# Reading a nanobody interface on the ribonuclease VapC

The surface this nanobody covers on the bacterial ribonuclease VapC is mostly helical, with a short stretch of strand and some loop alongside. It mixes hydrophobic side chains with charged arginine, aspartate and glutamate residues.

Target sequence: MRARVVLADTGPLYAAVDPDDQYHARARAELDLLARQEIGVAVAYPTFAEAYTLVLYRLGSRRAVRFGQELLAGAALLNPSLQDYRQALARLGAHADLPMSLFDAVASVLAERLHLEVWTYDEHFRVLGTPLWRPREK

Starting nanobody: QVKLEESGGGLVQAGGSLRLSCAASGSTLFISSVGWFRQAPGKEREFVADIRLVGGSIYYADSVKGRFTIYRDNYKNTVYLQMNSLKPEDTAVYYCNALYPLKGARYWGQGTQVTVSS

The two are predicted to dock like this:
Amino acid sequence: MRARVVLADTGPLYAAVDPDDQYHARARAELDLLARQEIGVAVAYPTFAEAYTLVLYRLGSRRAVRFGQELLAGAALLNPSLQDYRQALARLGAHADLPMSLFDAVASVLAERLHLEVWTYDEHFRVLGTPLWRPREK
Amino acid sequence: QVKLEESGGGLVQAGGSLRLSCAASGSTLFISSVGWFRQAPGKEREFVADIRLVGGSIYYADSVKGRFTIYRDNYKNTVYLQMNSLKPEDTAVYYCNALYPLKGARYWGQGTQVTVSS
Repeated sequence: MRARVVLADTGPLYAAVDPDDQYHARARAELDLLARQEIGVAVAYPTFAEAYTLVLYRLGSRRAVRFGQELLAGAALLNPSLQDYRQALARLGAHADLPMSLFDAVASVLAERLHLEVWTYDEHFRVLGTPLWRPREK
Repeated sequence: QVKLEESGGGLVQAGGSLRLSCAASGSTLFISSVGWFRQAPGKEREFVADIRLVGGSIYYADSVKGRFTIYRDNYKNTVYLQMNSLKPEDTAVYYCNALYPLKGARYWGQGTQVTVSS
């Protein structure tokens, strides 16, 4: 059976491990739903680095190292190509008024190339036309 | 990787009680639920109960409602299954499982035997 994955953005990943985050309960419920649907989590390496850094700043180094170790053990880590970065910068240039990070633009390009939906709470992905994963009621 | 260790199985008379324990260790940060399945000889593995680790929602199979209680001890990172009013048809190997979202998969323990004599 072909493994199905969503490409996770920093927002849900961080929210899942910070009990004080406003999206904590939602992120954990969405992880449970993904798991029950047998859908795994992929993370682009730039997103992994960004999420690790946010956990480090907000929750400290011990929590950040554990977070990184568990992502490496459990998630599919995906390395964008040079061409993915070139396409991401072209898109950012075409939408110069959009305050979207290079991390997010690369994730959008990668998701399109690999036919993945993005798991995110960031509206900017919608402006780029990126397919988004949304909870489905069961 | 998630490691699950069951304990508390054994031989008990019909009408008696047992408490199973499942201790989780390793990559536990993202576990979404922990629960129990059982498998009697010659039968398919069947769901018994689980508990969602955030929110605390609890679910039981109809065959055990009112007799079994699942609960969590956050201090010990352990989930328990209290089994009361045991019947011979409860005889099975009981498996702890953890639902691990990153891989969209369940992790399983080695199992603990529960035998209920008439």

The structures and binding effects described here all come from computer prediction, with no laboratory measurement behind them. Residues are numbered sequentially along each chain, without an antibody numbering scheme. Every mutation is in the nanobody, and each design is built on and compared with the best design so far.

At the start, the binder's CDR1 loop sets Leu29 and Phe30 against the target's Val17, Phe67 and Glu70. From CDR2, Asp50 and Arg52 form salt bridges with target Arg36 and Asp32, respectively. CDR3 reaches target Ala35, Val41 and Gly74.

## 1. What does V54S do in CDR2?

V54S leaves predicted binding essentially unchanged. Binder Val54 rests against target Arg28, and serine keeps that contact, which suggests that a hydrophobic side chain is optional here. The starting design stays in place.

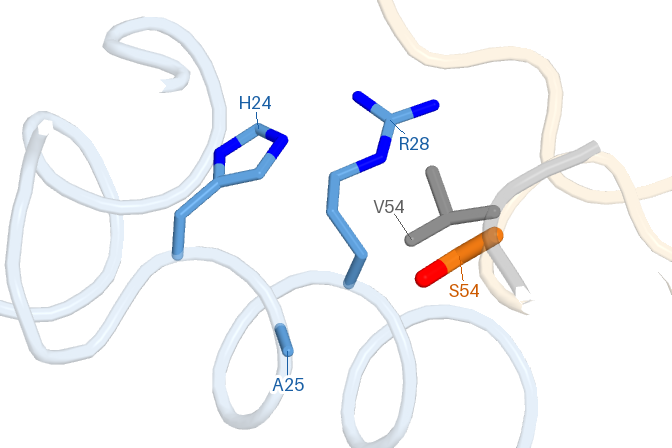
V54S near target His24, Ala25 and Arg28, with the old side chain gray, the new one orange and target residues blue. In every panel, a dashed line is a polar contact in that particular model; only those that persist from model to model count as bonds in the text.

## 2. How does L53W fare next door?

With L53W, predicted affinity rises. Binder Leu53 has no consistent target contact, and tryptophan only grazes target Arg28. Elsewhere, binder Leu29 gains contact with target Arg66, and binder Tyr100 hydrogen-bonds to target Glu70. The benefit may therefore be indirect, through how the loops settle. L53W is carried forward.

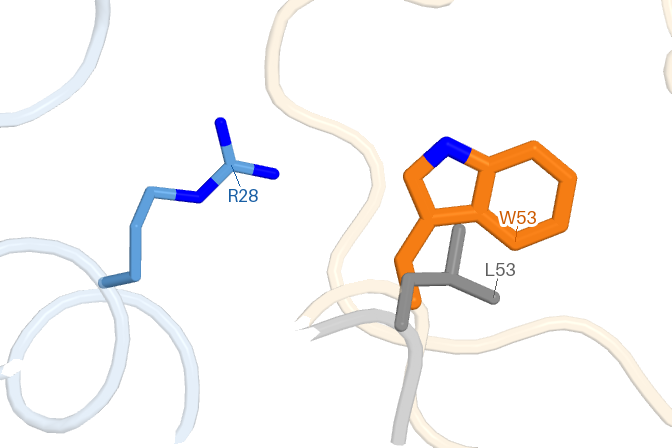
L53W beside target Arg28.

## 3. What happens with I58T + K103P?

I58T + K103P is predicted to bind worse and is dropped. Binder position 58 makes no lasting contact with either side chain. In CDR3, Lys103 hydrogen-bonds to the backbone of target Ala73 and Gly74, whereas proline merely leans on Gly74. Binder Leu102 also loses its backbone bond to target Val41 and its contact with Leu71. Proline lacks a backbone NH and restricts loop shape, making it the likelier cause, though the mutations are not separated.

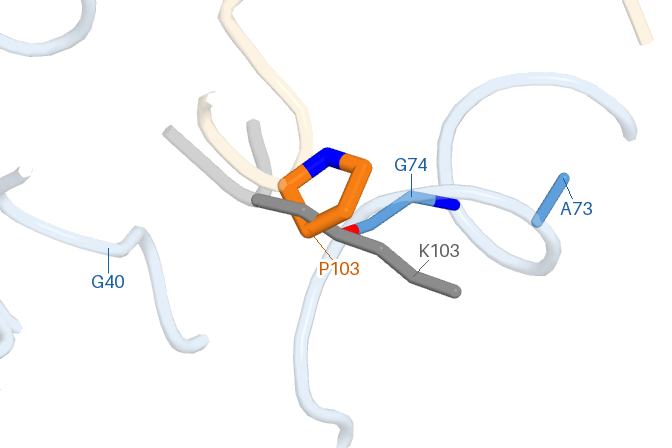
K103P near target Gly40, Ala73 and Gly74.

## 4. What is the effect of P101G in CDR3?

P101G sharply reduces predicted binding and is rejected. Binder Pro101 sits against target Leu31, while the glycine variant cannot be placed reliably on the target. Losing both the ring's contact and its stiffness may be too much for the loop in this design.

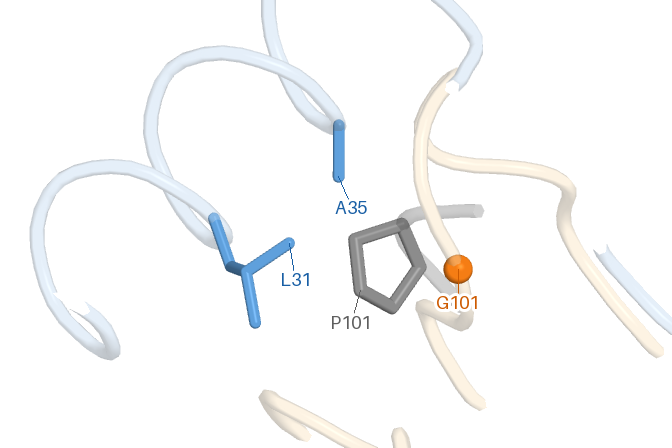
P101G laid onto the earlier design's pose, near target Leu31 and Ala35.

## 5. What does G104A do further along CDR3?

G104A is expected to help. Binder Gly104 only brushes target Ala35, whereas alanine rests against Glu38 in a target loop. The added methyl group plausibly fills a little space while limiting backbone flexibility. G104A joins L53W in the best design so far.

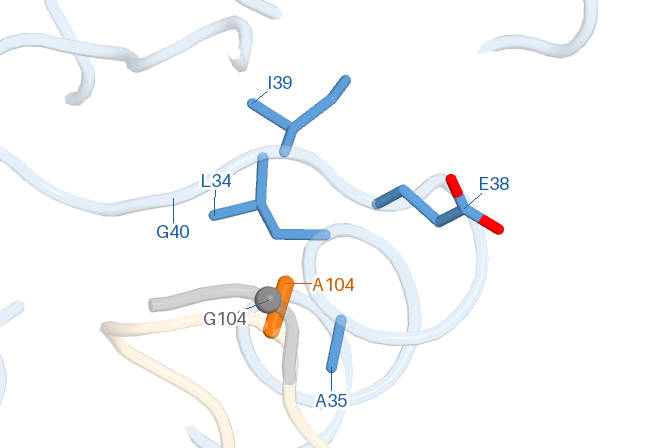
G104A near target Leu34, Ala35, Glu38, Ile39 and Gly40.

## 6. How does S32V + P101G turn out?

Predicted binding is improved by S32V + P101G, and both mutations are kept. In CDR1, binder Ser32 hydrogen-bonds to target Asp32. Valine gives up that bond but lies against both Asp32 and the hydrophobic Leu31. Binder Gly101 only skims target Leu31 and Ala35, and binder Leu29 loses contact with target Val17.

Valine may take over the coverage of Leu31 that proline supplied. However, Ala104 is also new since design 4, so the changed outcome with glycine cannot be credited to valine alone.

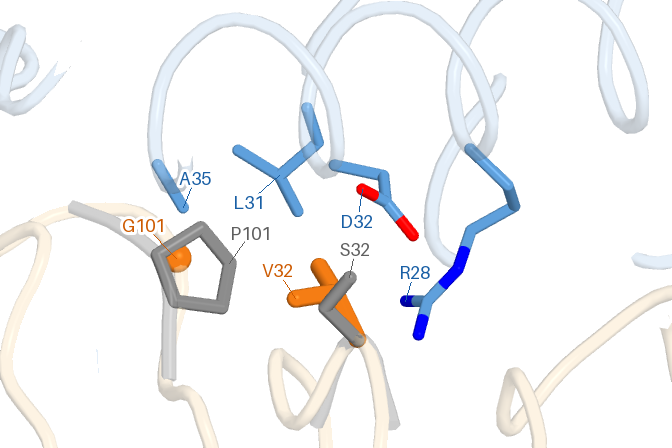
S32V + P101G near target Arg28, Leu31, Asp32 and Ala35.

## 7. What follows from L29R + V54D?

Predicted affinity falls steeply with L29R + V54D, and neither is kept. Binder Leu29 lies against target Arg66, Phe67 and Glu70. Arginine retains the backbone bonds at this position but trades that packing for contact with Val17 and a bond to the Arg63 backbone. Binder Asp54 hardly reaches target Arg28, despite their opposite charges.

The binder also loses hydrogen bonds from Thr28 and Tyr100 to target Glu70, and from Lys103 to Gly74. A positive charge near target arginines may unsettle CDR1, but either mutation could contribute.

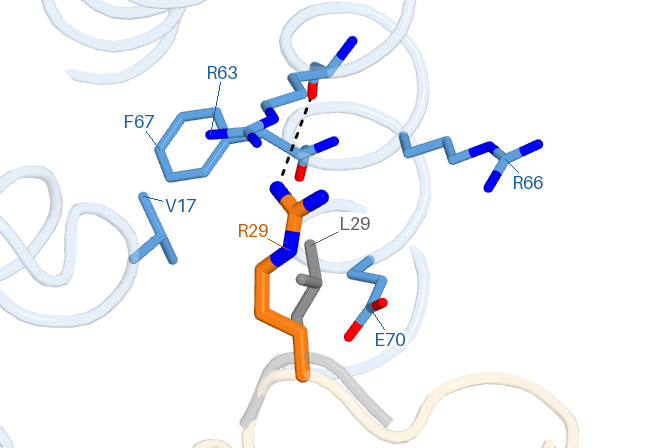
L29R near target Val17, Arg63, Arg66, Phe67 and Glu70.

## 8. How does V54S + K103S compare?

V54S + K103S is predicted to be beneficial and becomes the best design so far. Binder Ser54 keeps valine's contact with target Arg28, and now also touches Ala29 and hydrogen-bonds to its backbone. Binder Ser103 gives up lysine's packing against target Gly74 but preserves the backbone bond. Small polar residues seem to suit both spots. V54S alone is neutral in design 1, on a different background, so the credit cannot be divided.

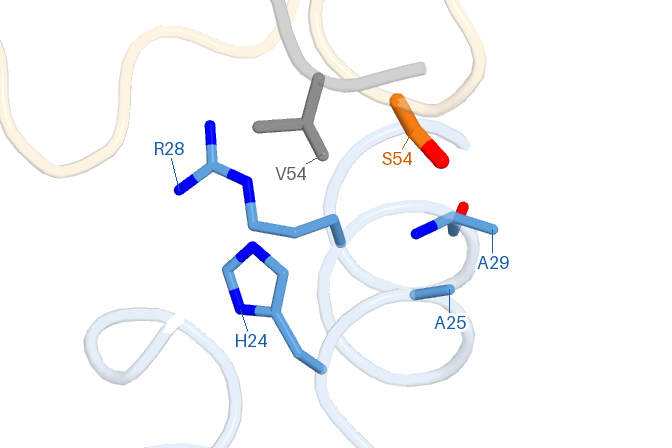
V54S near target His24, Ala25, Arg28 and Ala29.

## 9. What comes of T28P + L102K?

T28P + L102K is predicted to be strongly deleterious and is discarded. Binder Thr28 uses its backbone to bond to target Glu70. Binder Leu102 pairs with the backbone of target Val41 and nestles against Val41, Leu71 and Gly74. The variant has no trustworthy pose. Proline could disrupt the Glu70 bond, and lysine would bring charge into a hydrophobic spot, so either might be responsible.

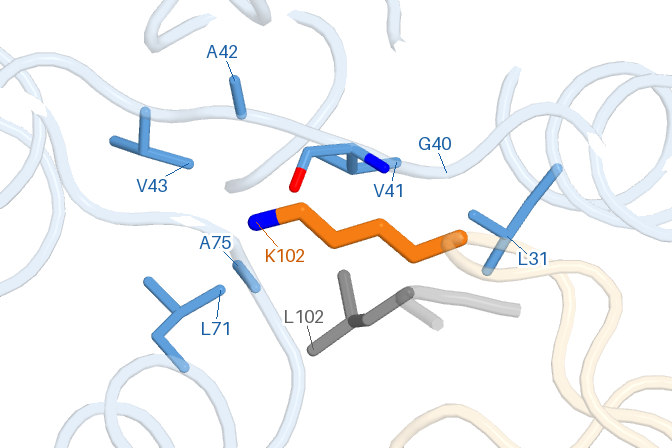
L102K laid onto the earlier design's pose, near target Leu31, Val41, Leu71 and Ala75.

## 10. What does L99Y do in CDR3?

L99Y is expected to hurt, so leucine stays. Both residues lie against target Ala35 and Arg36, and tyrosine adds a hydrogen bond to the Ala35 backbone. Binder Leu29 and Phe30 even gain contacts with target Arg63 and Ala16, respectively. The contacts do not explain this result, a reminder that more of them need not mean better predicted binding.

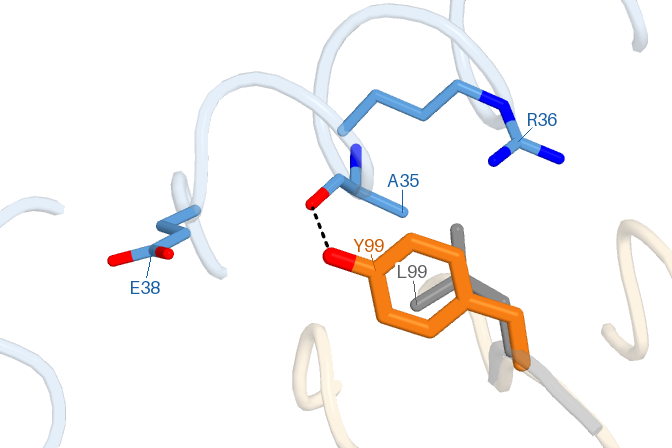
L99Y near target Ala35, Arg36 and Glu38.

## 11. What is the effect of S103P?

S103P is predicted to bind far worse and is set aside. Binder Ser103 bonds backbone to backbone with target Gly74, while the proline variant finds no dependable placement. This single mutation supports the suspicion from design 3 that proline cannot provide the backbone arrangement needed here.

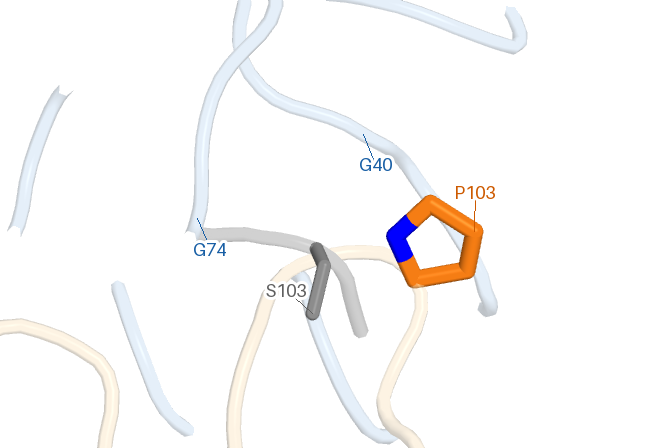
S103P near target Gly40 and Gly74.

## 12. How does G101F fare?

Predicted binding is greatly reduced by G101F, and glycine remains. Binder Gly101 lightly touches target Leu31, Ala35, Ile39 and Val41. With phenylalanine, the complex cannot be modelled with confidence. The surroundings are hydrophobic, but a space that can hold proline or glycine probably has no room for an aromatic ring.

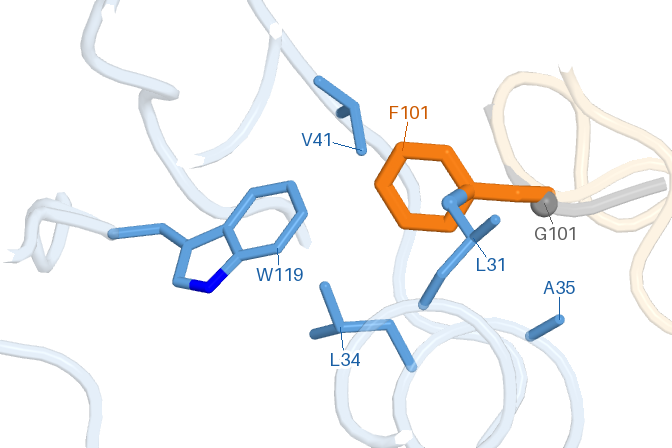
G101F near target Leu31, Leu34, Ala35, Val41 and Trp119.

## 13. What happens with Y100H + S103P?

Y100H + S103P brings a large fall in predicted affinity and is not adopted. Binder Tyr100 hydrogen-bonds to target Glu70, but histidine only grazes Ala35. Binder Pro103 touches target Gly74 without serine's backbone bond. The bonds from binder Leu102 to target Val41 and from Ser54 to Ala29 disappear too, although binder Thr28 gains one to target Arg66. S103P alone is already very costly in the predictions, so histidine's share is unknown.

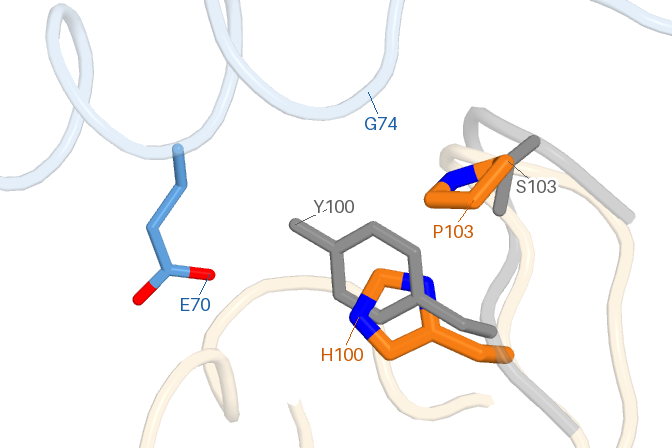
Y100H + S103P near target Glu70 and Gly74.

## 14. What does S33G do in CDR1?

S33G is predicted to be neutral, and serine is retained. Binder Ser33 hydrogen-bonds to target Arg36, while glycine makes no regular contact. That bond appears dispensable, perhaps because binder Asp50 also engages Arg36, or because a new bond from binder Thr28 to target Arg66 compensates.

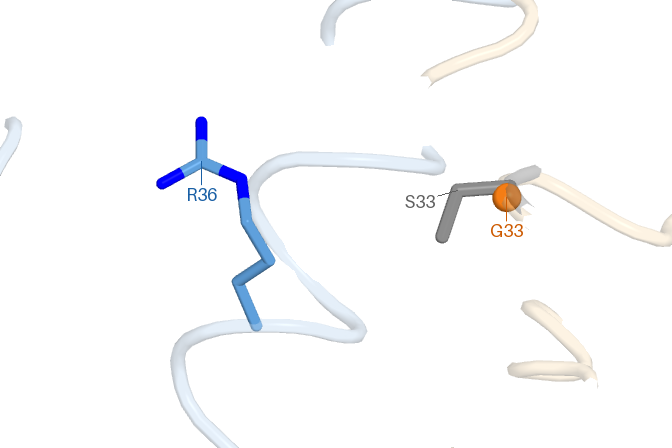
S33G beside target Arg36.

## 15. How does F30N turn out?

F30N is expected to hurt badly and is rejected. Binder Phe30 sits among target Val17, Leu31, Phe67, Glu70 and Leu71, and the asparagine variant yields no reliable pose. A small polar amide is a poor substitute for a ring in this largely hydrophobic pocket, which points to Phe30 as an anchor.

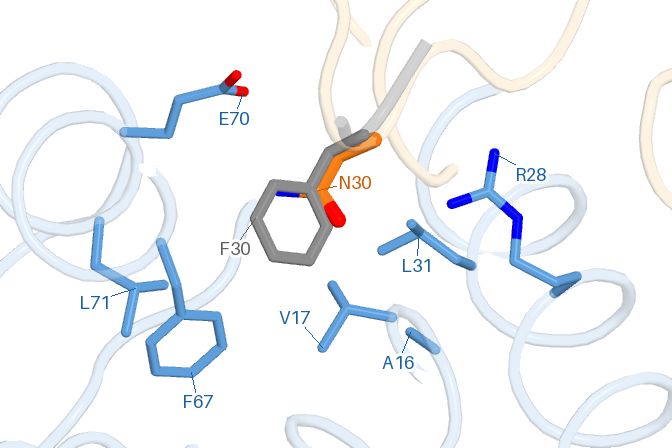
F30N laid onto the earlier design's pose, near target Val17, Leu31, Phe67, Glu70 and Leu71.

## 16. What follows from S33Q + Y100N?

S33Q + Y100N lowers predicted affinity and is dropped. Binder Gln33 replaces serine's bond to target Arg36 with one to Asp32, while still touching Arg36. Binder Asn100 loses tyrosine's bond to target Glu70 and just brushes Ala35.

Elsewhere, binder Leu99 and Arg106 part from target Arg36, and Ser54 loses its bond to Ala29. New contacts from binder Thr28 to target Arg66 and from Ser103 to Gly74 do not appear to compensate. Asparagine may be too short to reach Glu70, but glutamine could share the blame.

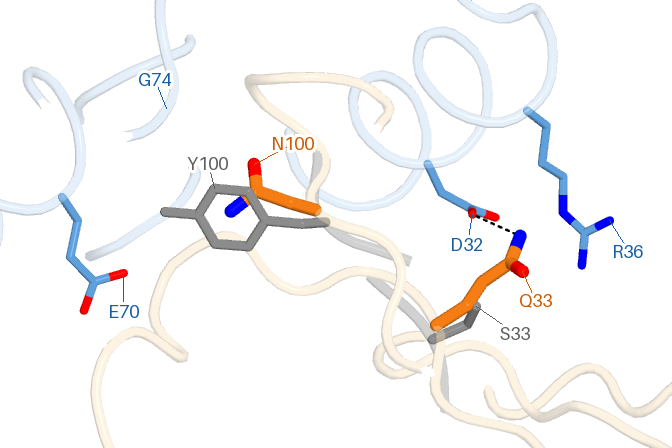
S33Q + Y100N near target Asp32, Arg36, Glu70 and Gly74.

## 17. How does S103V compare?

With S103V, predicted binding is reduced, so serine stays. Valine loses serine's backbone bond to target Gly74 and makes only glancing contact there. Binder Ser54 also loses its bond to target Ala29, while binder Thr28 gains one to Arg66. Valine has a backbone NH, so that group alone is evidently insufficient. Its branching close to the backbone may hinder a loop shape that serine and lysine allow.

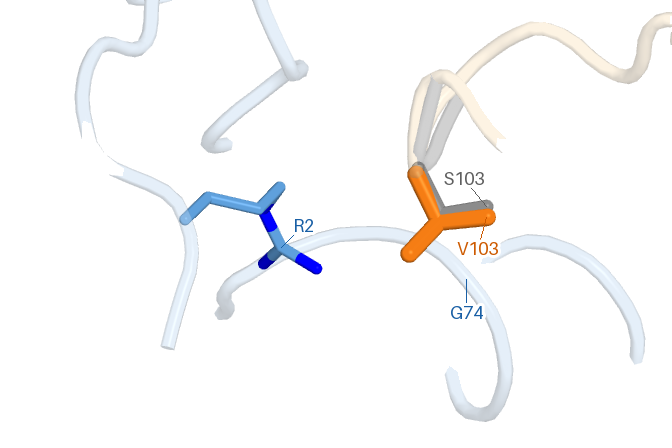
S103V near target Arg2 and Gly74.

## 18. What is the effect of L29W?

Predicted binding is about the same with L29W, and leucine is kept. Tryptophan preserves the backbone bonds to target Arg28 and Glu70 and the contacts with Arg66 and Phe67. It trades packing against Glu70 for Val17 and Arg63. The site seems to have room for a larger hydrophobic residue without rewarding it.

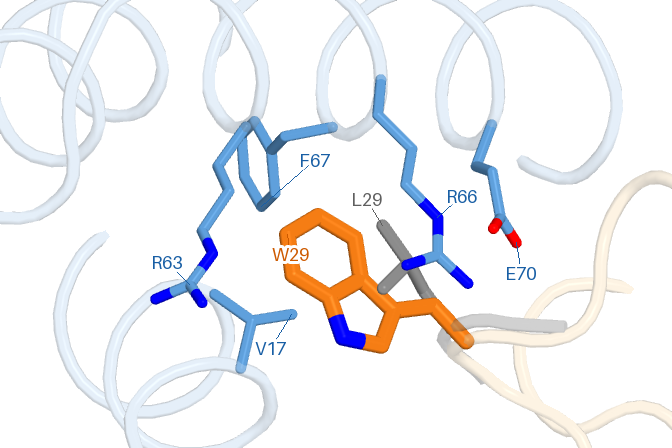
L29W near target Val17, Arg63, Arg66, Phe67 and Glu70.

## What this target wants from a binder

The best overall is design 8, which carries S32V + L53W + V54S + P101G + K103S + G104A. It is predicted to bind far better than the starting nanobody, and its interface is modelled with confidence.

Final nanobody: QVKLEESGGGLVQAGGSLRLSCAASGSTLFIVSVGWFRQAPGKEREFVADIRWSGGSIYYADSVKGRFTIYRDNYKNTVYLQMNSLKPEDTAVYYCNALYGLSAARYWGQGTQVTVSS

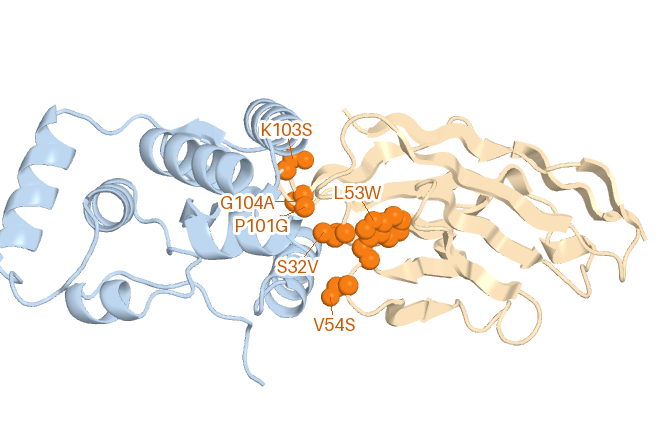
The whole final complex, with the target pale blue, the binder pale orange and side chains that differ from the start as orange spheres.

The predictions favor hydrophobic anchors supported by backbone hydrogen bonds. In CDR1, that means an aromatic residue at binder position 30, facing target Val17, Leu31, Phe67 and Leu71, with leucine or tryptophan at 29 and backbone bonds to target Arg28 and Glu70. In CDR3, binder Leu102 covers target Val41 and Leu71, though it is only changed as part of a pair. The backbone of binder positions 102 and 103 bonds to target Val41 and Gly74, and serine or lysine at 103 preserves this arrangement.

Around these anchors, the predictions favor binder Trp53, Leu99 and Ala104, along with the pairs Val32 with Gly101 and Ser54 with Ser103. Binder Tyr100 reaches target Glu70, and shorter replacements lose that bond. The salt bridges from binder Asp50 and Arg52 persist but are never tested, while the bond from Ser33 looks optional.

The predictions argue against asparagine at binder position 30, aromatic bulk at 99 or 101, and proline or valine at 103. Added charge at 29, 54 or 102 is also suspect, although that evidence comes only from paired mutations. Glycine at 101 depends on context, and is favored only in designs that also carry Val32 and Ala104.